Shikimate kinase, the target here, is a bacterial enzyme that phosphorylates shikimate on the route to the aromatic amino acids. The binding site combined a glycine-rich loop, neighbouring helices and a strand with both hydrophobic and charged side chains, and a second, largely polar loop.

Target sequence: MAAKDNIVLIGMPGAGKSTLGIVLAKIMNYDFVDADLVIQSQCDKTLQKLIDACGPEGFIQVENQILSDIRASKAIIATGGSAVYSDEAMRHLTEIGTVVYLKISYEQLVGRLSDFQERGVVLKGGIGMSLRELYDERLPLYERYAEVTVDVDDLSITAAARKVADALEKGV

Starting sequence of the 71-residue helical minibinder: GLAEYRYWVNRFLRFMKEKLEDHEVEGGEKIYNDLVSIAEELEPTKDPYLFFDRAFEVIFNDYPSAVQYWW

A model of the two together, with the target as the first chain:
Amino acid sequence: MAAKDNIVLIGMPGAGKSTLGIVLAKIMNYDFVDADLVIQSQCDKTLQKLIDACGPEGFIQVENQILSDIRASKAIIATGGSAVYSDEAMRHLTEIGTVVYLKISYEQLVGRLSDFQERGVVLKGGIGMSLRELYDERLPLYERYAEVTVDVDDLSITAAARKVADALEKGV
Amino acid sequence: GLAEYRYWVNRFLRFMKEKLEDHEVEGGEKIYNDLVSIAEELEPTKDPYLFFDRAFEVIFNDYPSAVQYWW
Repeated sequence: MAAKDNIVLIGMPGAGKSTLGIVLAKIMNYDFVDADLVIQSQCDKTLQKLIDACGPEGFIQVENQILSDIRASKAIIATGGSAVYSDEAMRHLTEIGTVVYLKISYEQLVGRLSDFQERGVVLKGGIGMSLRELYDERLPLYERYAEVTVDVDDLSITAAARKVADALEKGV
Repeated sequence: GLAEYRYWVNRFLRFMKEKLEDHEVEGGEKIYNDLVSIAEELEPTKDPYLFFDRAFEVIFNDYPSAVQYWW
């Protein structure tokens, strides 16, 4: 059996999973795995092209398969926001690592995304829902799978990563 | 020390390059080159956390359209 020594980051798009994840990897001296990059590499497509080719439901099925097969040790594994739709993938990720929910309030998430849209930033991913609907649908899923929840409101990426590391040390 | 700084900064730079290329980010080469310049500027500090903070500051302030590809 593989050891449960990875850290799995879940949370909404805009919560900072990938950027926080690499800073956390430095703090913990862990490897870093970005699940979206693994998916893109194995499928030889960008996530958007994959969604275009097989639809949002097809994308979630591909995501589930690839995440269910991830193998890592002492790694921070950053997941896409839709990973929590896949119970099989989440069971596997829970088996190999501690699942940490990077919780951001809807108000802070809207603030981040509104600023980006005003500057031409485009939301990536999702299954065709409004941001509020997506947030409300995913929140209970993130809470269901989270073993540790860390509130990242009002924190820089580096400060949030240290808060996560501190929370993980309390489990010792 | 210097070896630890170079290791983590290069891990970060490779990650950013992969994300920029995979999302076909317009202006991605300039973004990457700016991050490399910051890494070189901050090398005497040997502080990778200072580099991370500066890198994210540049991305958020100067390249807001690219921000979506990293969270």

All structures and binding effects described here came from computation, not measurement. Each mutant was made from, and compared with, the template, meaning the best binder design up to that point.

The first mutant combined p.Asp22Tyr and p.Trp71Phe, and predicted affinity rose sharply. In binder helix 1, Asp22 had touched target Leu37 and Gln40; tyrosine lay against Asp36, Gln40, Thr46 and Leu47, with a main-chain hydrogen bond to Leu47. At the binder's tail, Phe71 gave up tryptophan's contact with target Phe116 but formed backbone hydrogen bonds with Gly14, Gly16 and Lys17. Either set of contacts could have driven the gain, and both mutations entered the template.

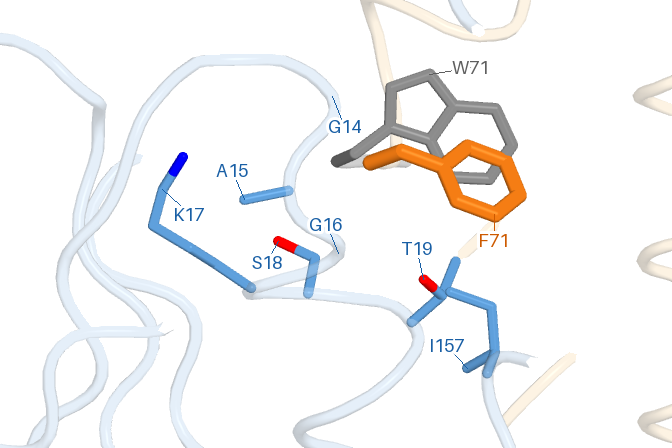
The p.Trp71Phe site beside target Gly14 to Thr19 and Ile157, with the old side chain gray, the new one orange and target residues blue. The close-ups each come from a single predicted structure, whose polar contacts are dashed; only those that persist from model to model count as bonds in the text.

Next, p.Glu24Val was predicted to weaken binding greatly. Glu24, in a binder loop, had rested against target Thr46 and hydrogen-bonded to it. Valine, whose side chain cannot form hydrogen bonds, found no lasting contact. Binder Lys19 and Tyr22 also lost their hold on target Asp36, suggesting that the glutamate helped position this whole stretch.

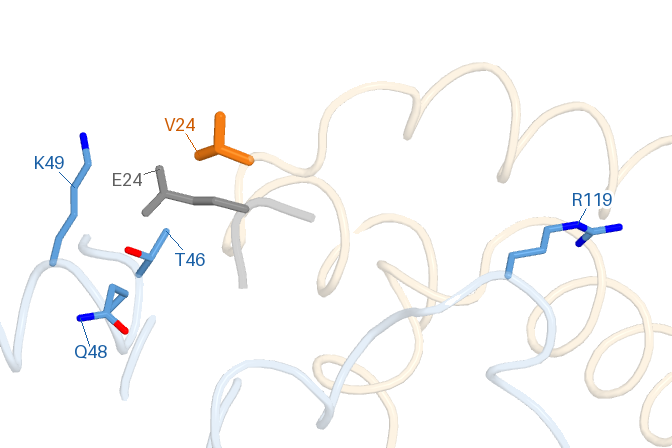
The p.Glu24Val site with target Thr46, Gln48, Lys49 and Arg119.

Pairing p.Glu21Asp with p.Val67Glu was expected to give a much weaker binder. In helix 1, the shorter aspartate lost glutamate's faint contacts with target Gln40 and Thr46. In helix 4, Val67 had nestled against target Arg112 and Leu113, whereas glutamate only grazed Arg112. A charge probably made a poor substitute for nonpolar packing, although neither mutation was tested alone.

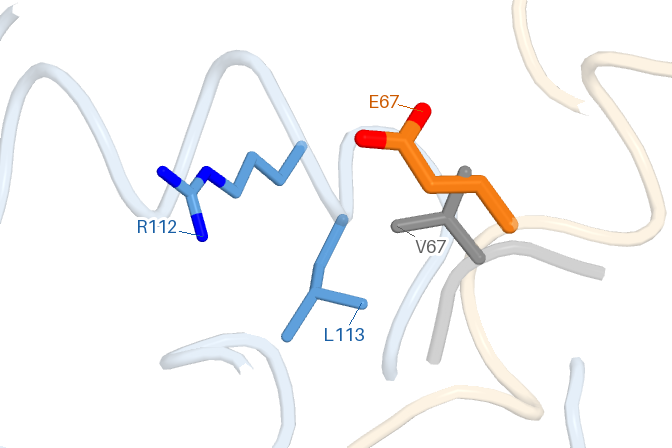
The p.Val67Glu site with target Arg112 and Leu113.

Predicted affinity fell steeply with p.Glu24Thr and p.Phe52Met. In the template, Glu24 bonded to target Thr46, and Phe52, in helix 3, leaned on target Val23. The mutant could not be placed reliably on the target, so its contacts offered no explanation, though the result was consistent with the earlier cost of replacing Glu24.

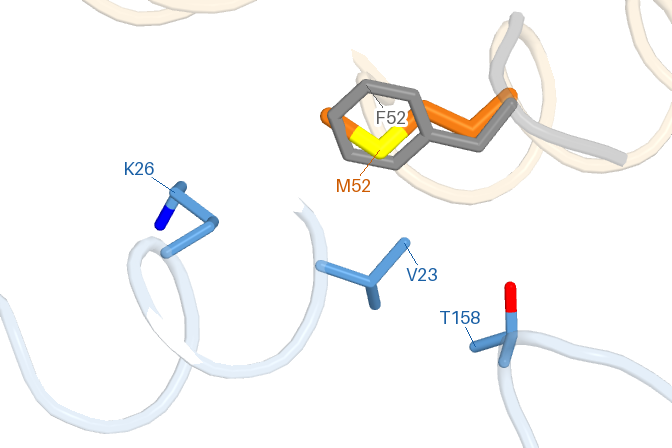
The p.Phe52Met site with target Val23, Lys26 and Thr158.

Together, p.Pro48Tyr and p.Gln68Asn were predicted to destabilize the complex severely. In helix 3, tyrosine hydrogen-bonded to target Lys26, which proline had only brushed. In helix 4, asparagine touched target Leu113 but lost glutamine's hydrogen bond to the Gln117 backbone, perhaps because it is one carbon shorter. Binder Trp70 also lost a backbone bond with target Thr19. The new contacts apparently could not offset these losses.

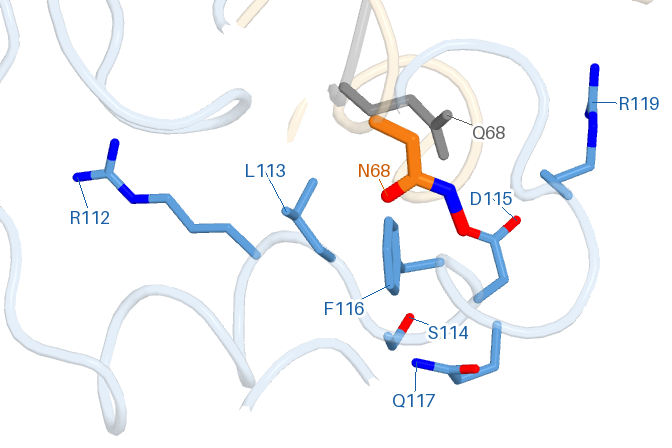
The p.Gln68Asn site with target Arg112 to Gln117 and Arg119.

The combination of p.Pro48Asp and p.Phe71Leu was predicted to diminish binding. Binder Asp48 formed a salt bridge with target Lys26, but binder Glu4 lost its own, so one ion pair merely replaced another. At the tail, leucine kept only the contact with target Thr19, without the backbone bonds to the glycine-rich loop. That looser anchoring was a plausible cause.

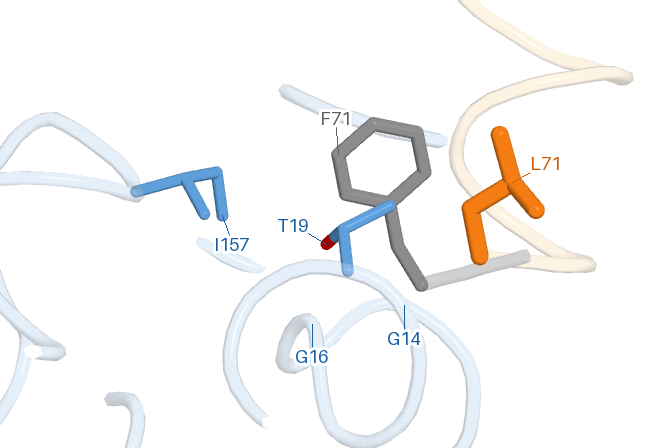
The p.Phe71Leu site with target Gly14, Gly16, Thr19 and Ile157.

With p.Lys19Arg alone, predicted affinity fell a long way. From helix 1, lysine had formed salt bridges with target Asp34 and Asp36. Arginine kept Asp34 and the packing against Leu37 but lost Asp36, while binder Tyr22 lost its main-chain bond with target Leu47. Since the charge was unchanged, this acidic patch probably suited lysine's compact ammonium group better than arginine's broad, flat guanidinium.

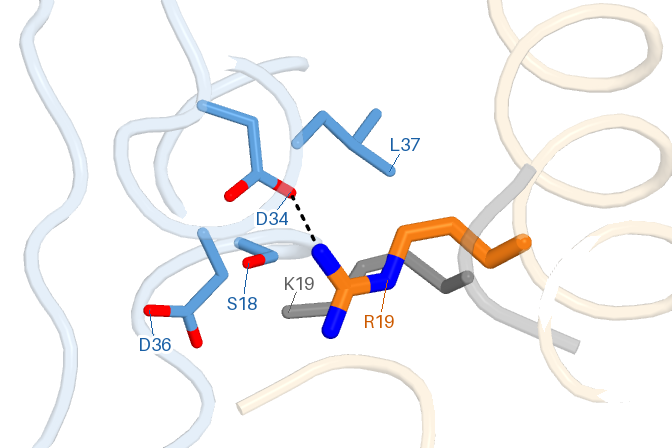
The p.Lys19Arg site with target Ser18, Asp34, Asp36 and Leu37.

A mutant carrying p.Phe52Leu and p.Phe71Met was expected to be a far weaker binder. Leucine retained the contact with target Val23 and added Ile22. Methionine reached target Leu113 and Phe116, keeping the backbone bond with Gly14 but losing those with Gly16 and Lys17. The binder also shifted on the target, and its Lys19 lost the bridge to target Asp36, so the penalty may have been spread across the interface.

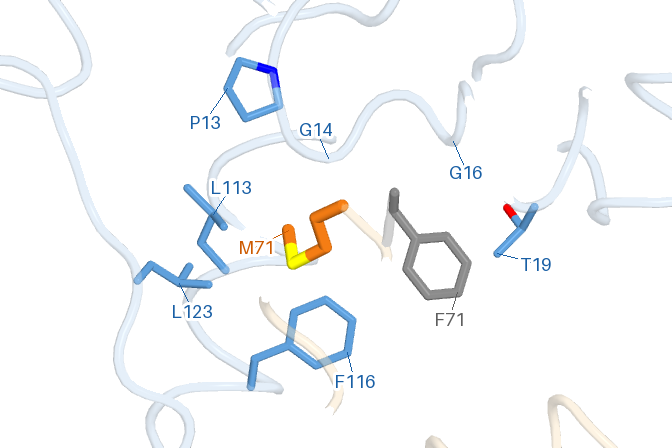
The p.Phe71Met site with target residues including Gly14, Gly16, Leu113 and Phe116.

Two helix 3 mutations, p.Phe56Ser and p.Phe60Leu, were predicted to strengthen binding. Binder Phe56 had covered target Thr19, Val23 and Ile157, whereas serine touched only Ile157; leucine preserved the contact with target Arg112. Elsewhere, binder Phe12 reached target Thr19, and binder Tyr49 and Asp53 engaged target Thr158. The helices may have settled more favorably, though neither mutation could be credited alone. Both were carried forward.

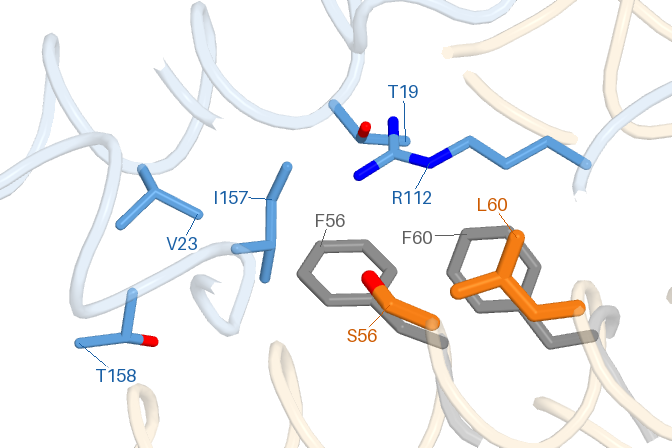
The p.Phe56Ser and p.Phe60Leu sites with target Thr19, Val23, Arg112, Ile157 and Thr158.

On that template, p.Phe15Val was predicted to boost binding. The helix 1 phenylalanine had touched target Ser18, Ile22, Phe32, Asp34 and Leu37; valine kept just the hydrophobic Ile22 and Phe32. Meanwhile, binder Gln68 and Tyr69 gained contacts with target Leu113 and Gly120, respectively. Giving up local contact perhaps allowed a better fit elsewhere, and the valine was retained.

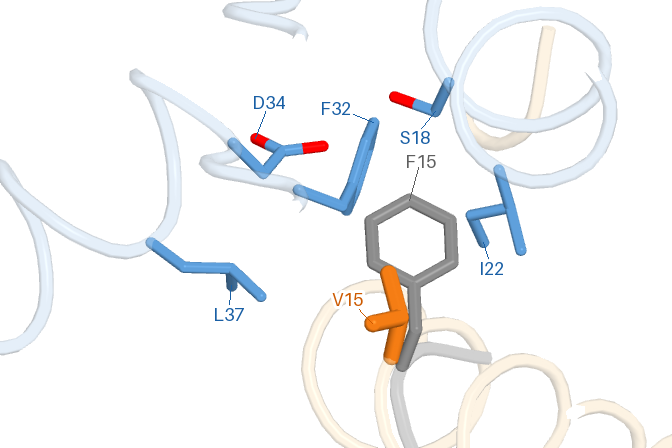
The p.Phe15Val site with target Ser18, Ile22, Phe32, Asp34 and Leu37.

Predicted affinity fell when p.Arg11Pro accompanied p.Leu60Met. Binder Arg11 had hydrogen-bonded to the backbone of target Phe32, while proline made no persistent contact. Methionine sat against target Arg112 as leucine had. Proline lacks the amide hydrogen that helical bonding requires, so strain in helix 1 was a likely contributor.

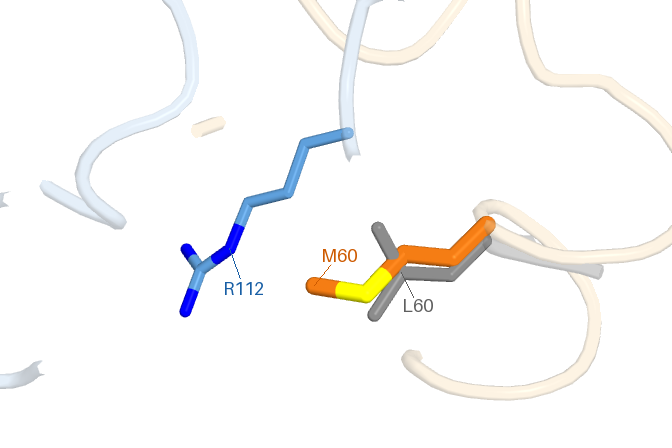
The p.Leu60Met site with target Arg112.

The pair p.Arg11Met and p.Trp70Leu was predicted to stabilize the complex and joined the template. Methionine lost arginine's hydrogen bond and only skimmed target Ile22 and Phe32. In helix 4, leucine, like tryptophan before it, hardly reached target Ser18 and Thr19. Binder Met16 gained contact with target Thr19, but the contacts otherwise explained little. The arginine's bond was evidently dispensable, making its loss a less likely explanation for the proline mutant's result.

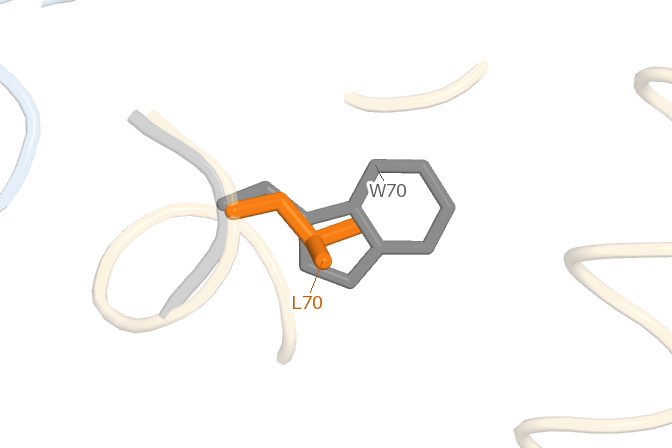
The p.Trp70Leu site, with no target residue near enough to be drawn.

Introducing p.Tyr22Phe left predicted affinity about the same. Phenylalanine preserved tyrosine's packing and its backbone bond with target Leu47, and added a contact with target Lys45. The ring and main chain thus seemed to matter more than the hydroxyl. The template kept its tyrosine.

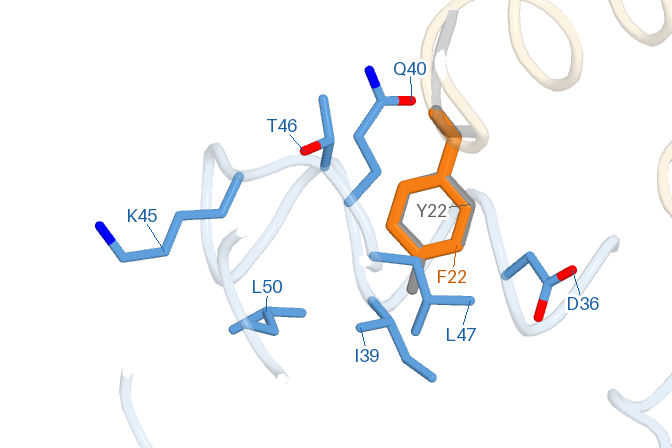
The p.Tyr22Phe site with target residues including Asp36, Gln40, Lys45, Thr46 and Leu47.

With p.Ala3Glu and p.His23Tyr, both in helix 1, little change in binding was predicted. Neither residue at binder position 3 engaged the target steadily. Tyrosine kept histidine's backbone bond to target Arg119, hydrogen-bonded to Asp36 and touched Leu47 and Gly120. These extra contacts brought no clear benefit, and neither mutation was adopted.

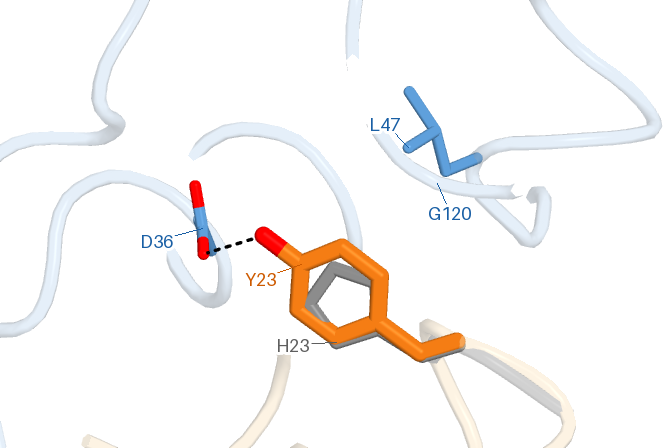
The p.His23Tyr site with target Asp36, Leu47 and Gly120.

A mutant bearing p.Val15Lys and p.Phe71Met was expected to bind about as well as the template, which stayed in place. Lysine maintained valine's contacts with target Ile22 and Phe32, presumably through its hydrocarbon stem. Methionine made backbone bonds with target Gly14 and Gly16 in place of Lys17. Methionine could therefore be tolerated at the tail, hinting that the earlier steep loss involved p.Phe52Leu or the different surrounding sequence.

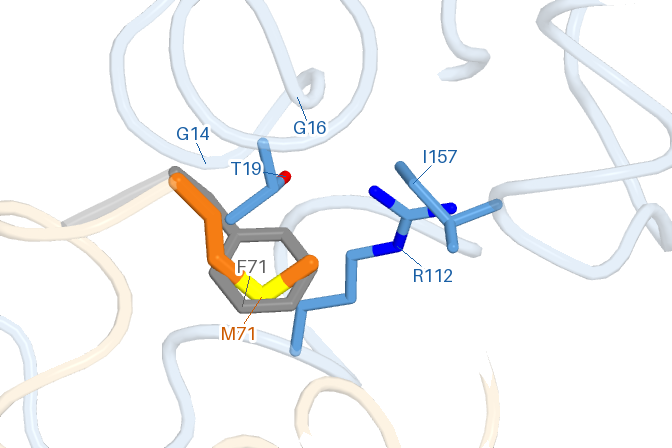
The p.Phe71Met site with target Gly14, Gly16, Thr19, Arg112 and Ile157.

Predicted affinity held roughly steady when p.Tyr22Phe was combined with p.Gln68Glu. Phenylalanine behaved as before. Binder Gln68 had touched target Leu113, Phe116 and Gln117 and bonded to the Gln117 backbone; glutamate kept only Phe116. Losing that bond was therefore unlikely to explain the earlier asparagine mutant by itself. Neither mutation was kept.

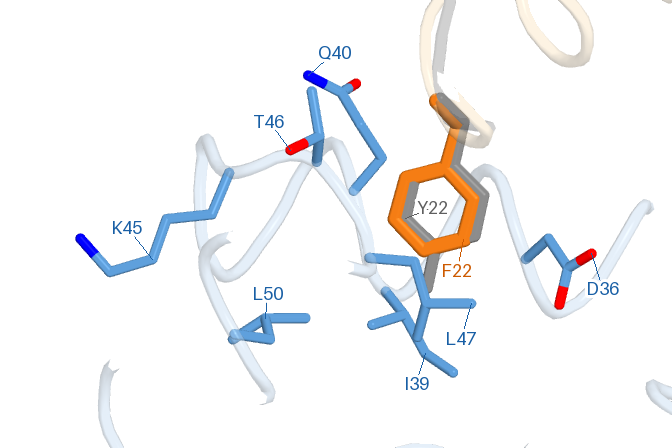
The p.Tyr22Phe site in the double mutant, with target residues including Asp36, Gln40, Thr46 and Leu47.

The mutation p.Ser56Tyr made no appreciable difference to predicted binding, and the template kept serine. Tyrosine retained the contact with target Ile157 and added a hydrogen bond to Arg112. Because a large ring did as well here, the earlier gain could not simply be attributed to a small side chain at binder position 56.

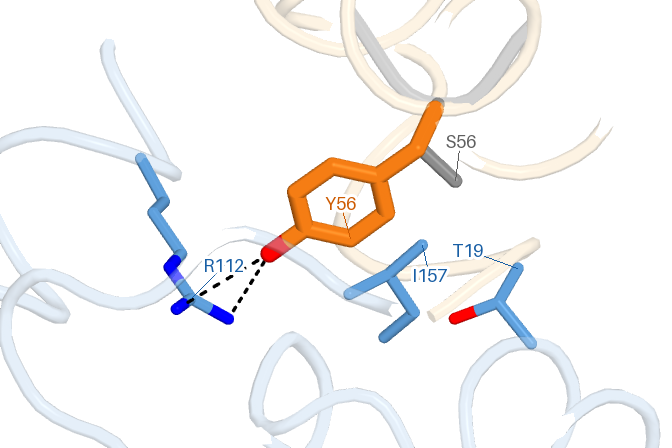
The p.Ser56Tyr site with target Thr19, Arg112 and Ile157.

The best design overall carried p.Arg11Met, p.Phe15Val, p.Asp22Tyr, p.Phe56Ser, p.Phe60Leu, p.Trp70Leu and p.Trp71Phe. It was expected to be a far stronger binder than the starting design, and its interface was modelled with confidence.

Final sequence: GLAEYRYWVNMFLRVMKEKLEYHEVEGGEKIYNDLVSIAEELEPTKDPYLFFDRASEVILNDYPSAVQYLF

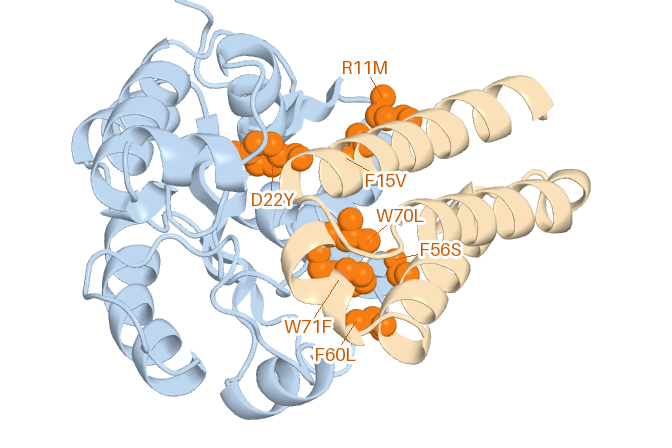
The whole final complex, with the target pale blue, the binder pale orange and side chains that differ from the start as orange spheres.

Against this target, the predictions favored a specific group of binder residues around the end of helix 1: lysine at 19 for target Asp34 and Asp36, an aromatic ring at 22 against target Gln40 and Leu47, and glutamate at 24 for target Thr46. They also favored a tail whose backbone bonded to the glycine-rich loop, with phenylalanine at 71 or, in one setting, methionine. Binder Trp8, Phe12, Tyr49 and Phe52 covered the target helix spanning Thr19 to Ile27, although the first three were never varied. Valine was preferred to phenylalanine at binder position 15, while position 56 accepted either serine or tyrosine.

The predictions argued most directly against arginine at binder position 19 and valine at 24. With less certainty, because the mutations came in pairs, they disfavored proline at 11, glutamate in place of the nonpolar Val67, leucine at 71 and replacement of Phe52. Preserving the polar anchors and the fit around them appeared to matter more than simply adding contacts.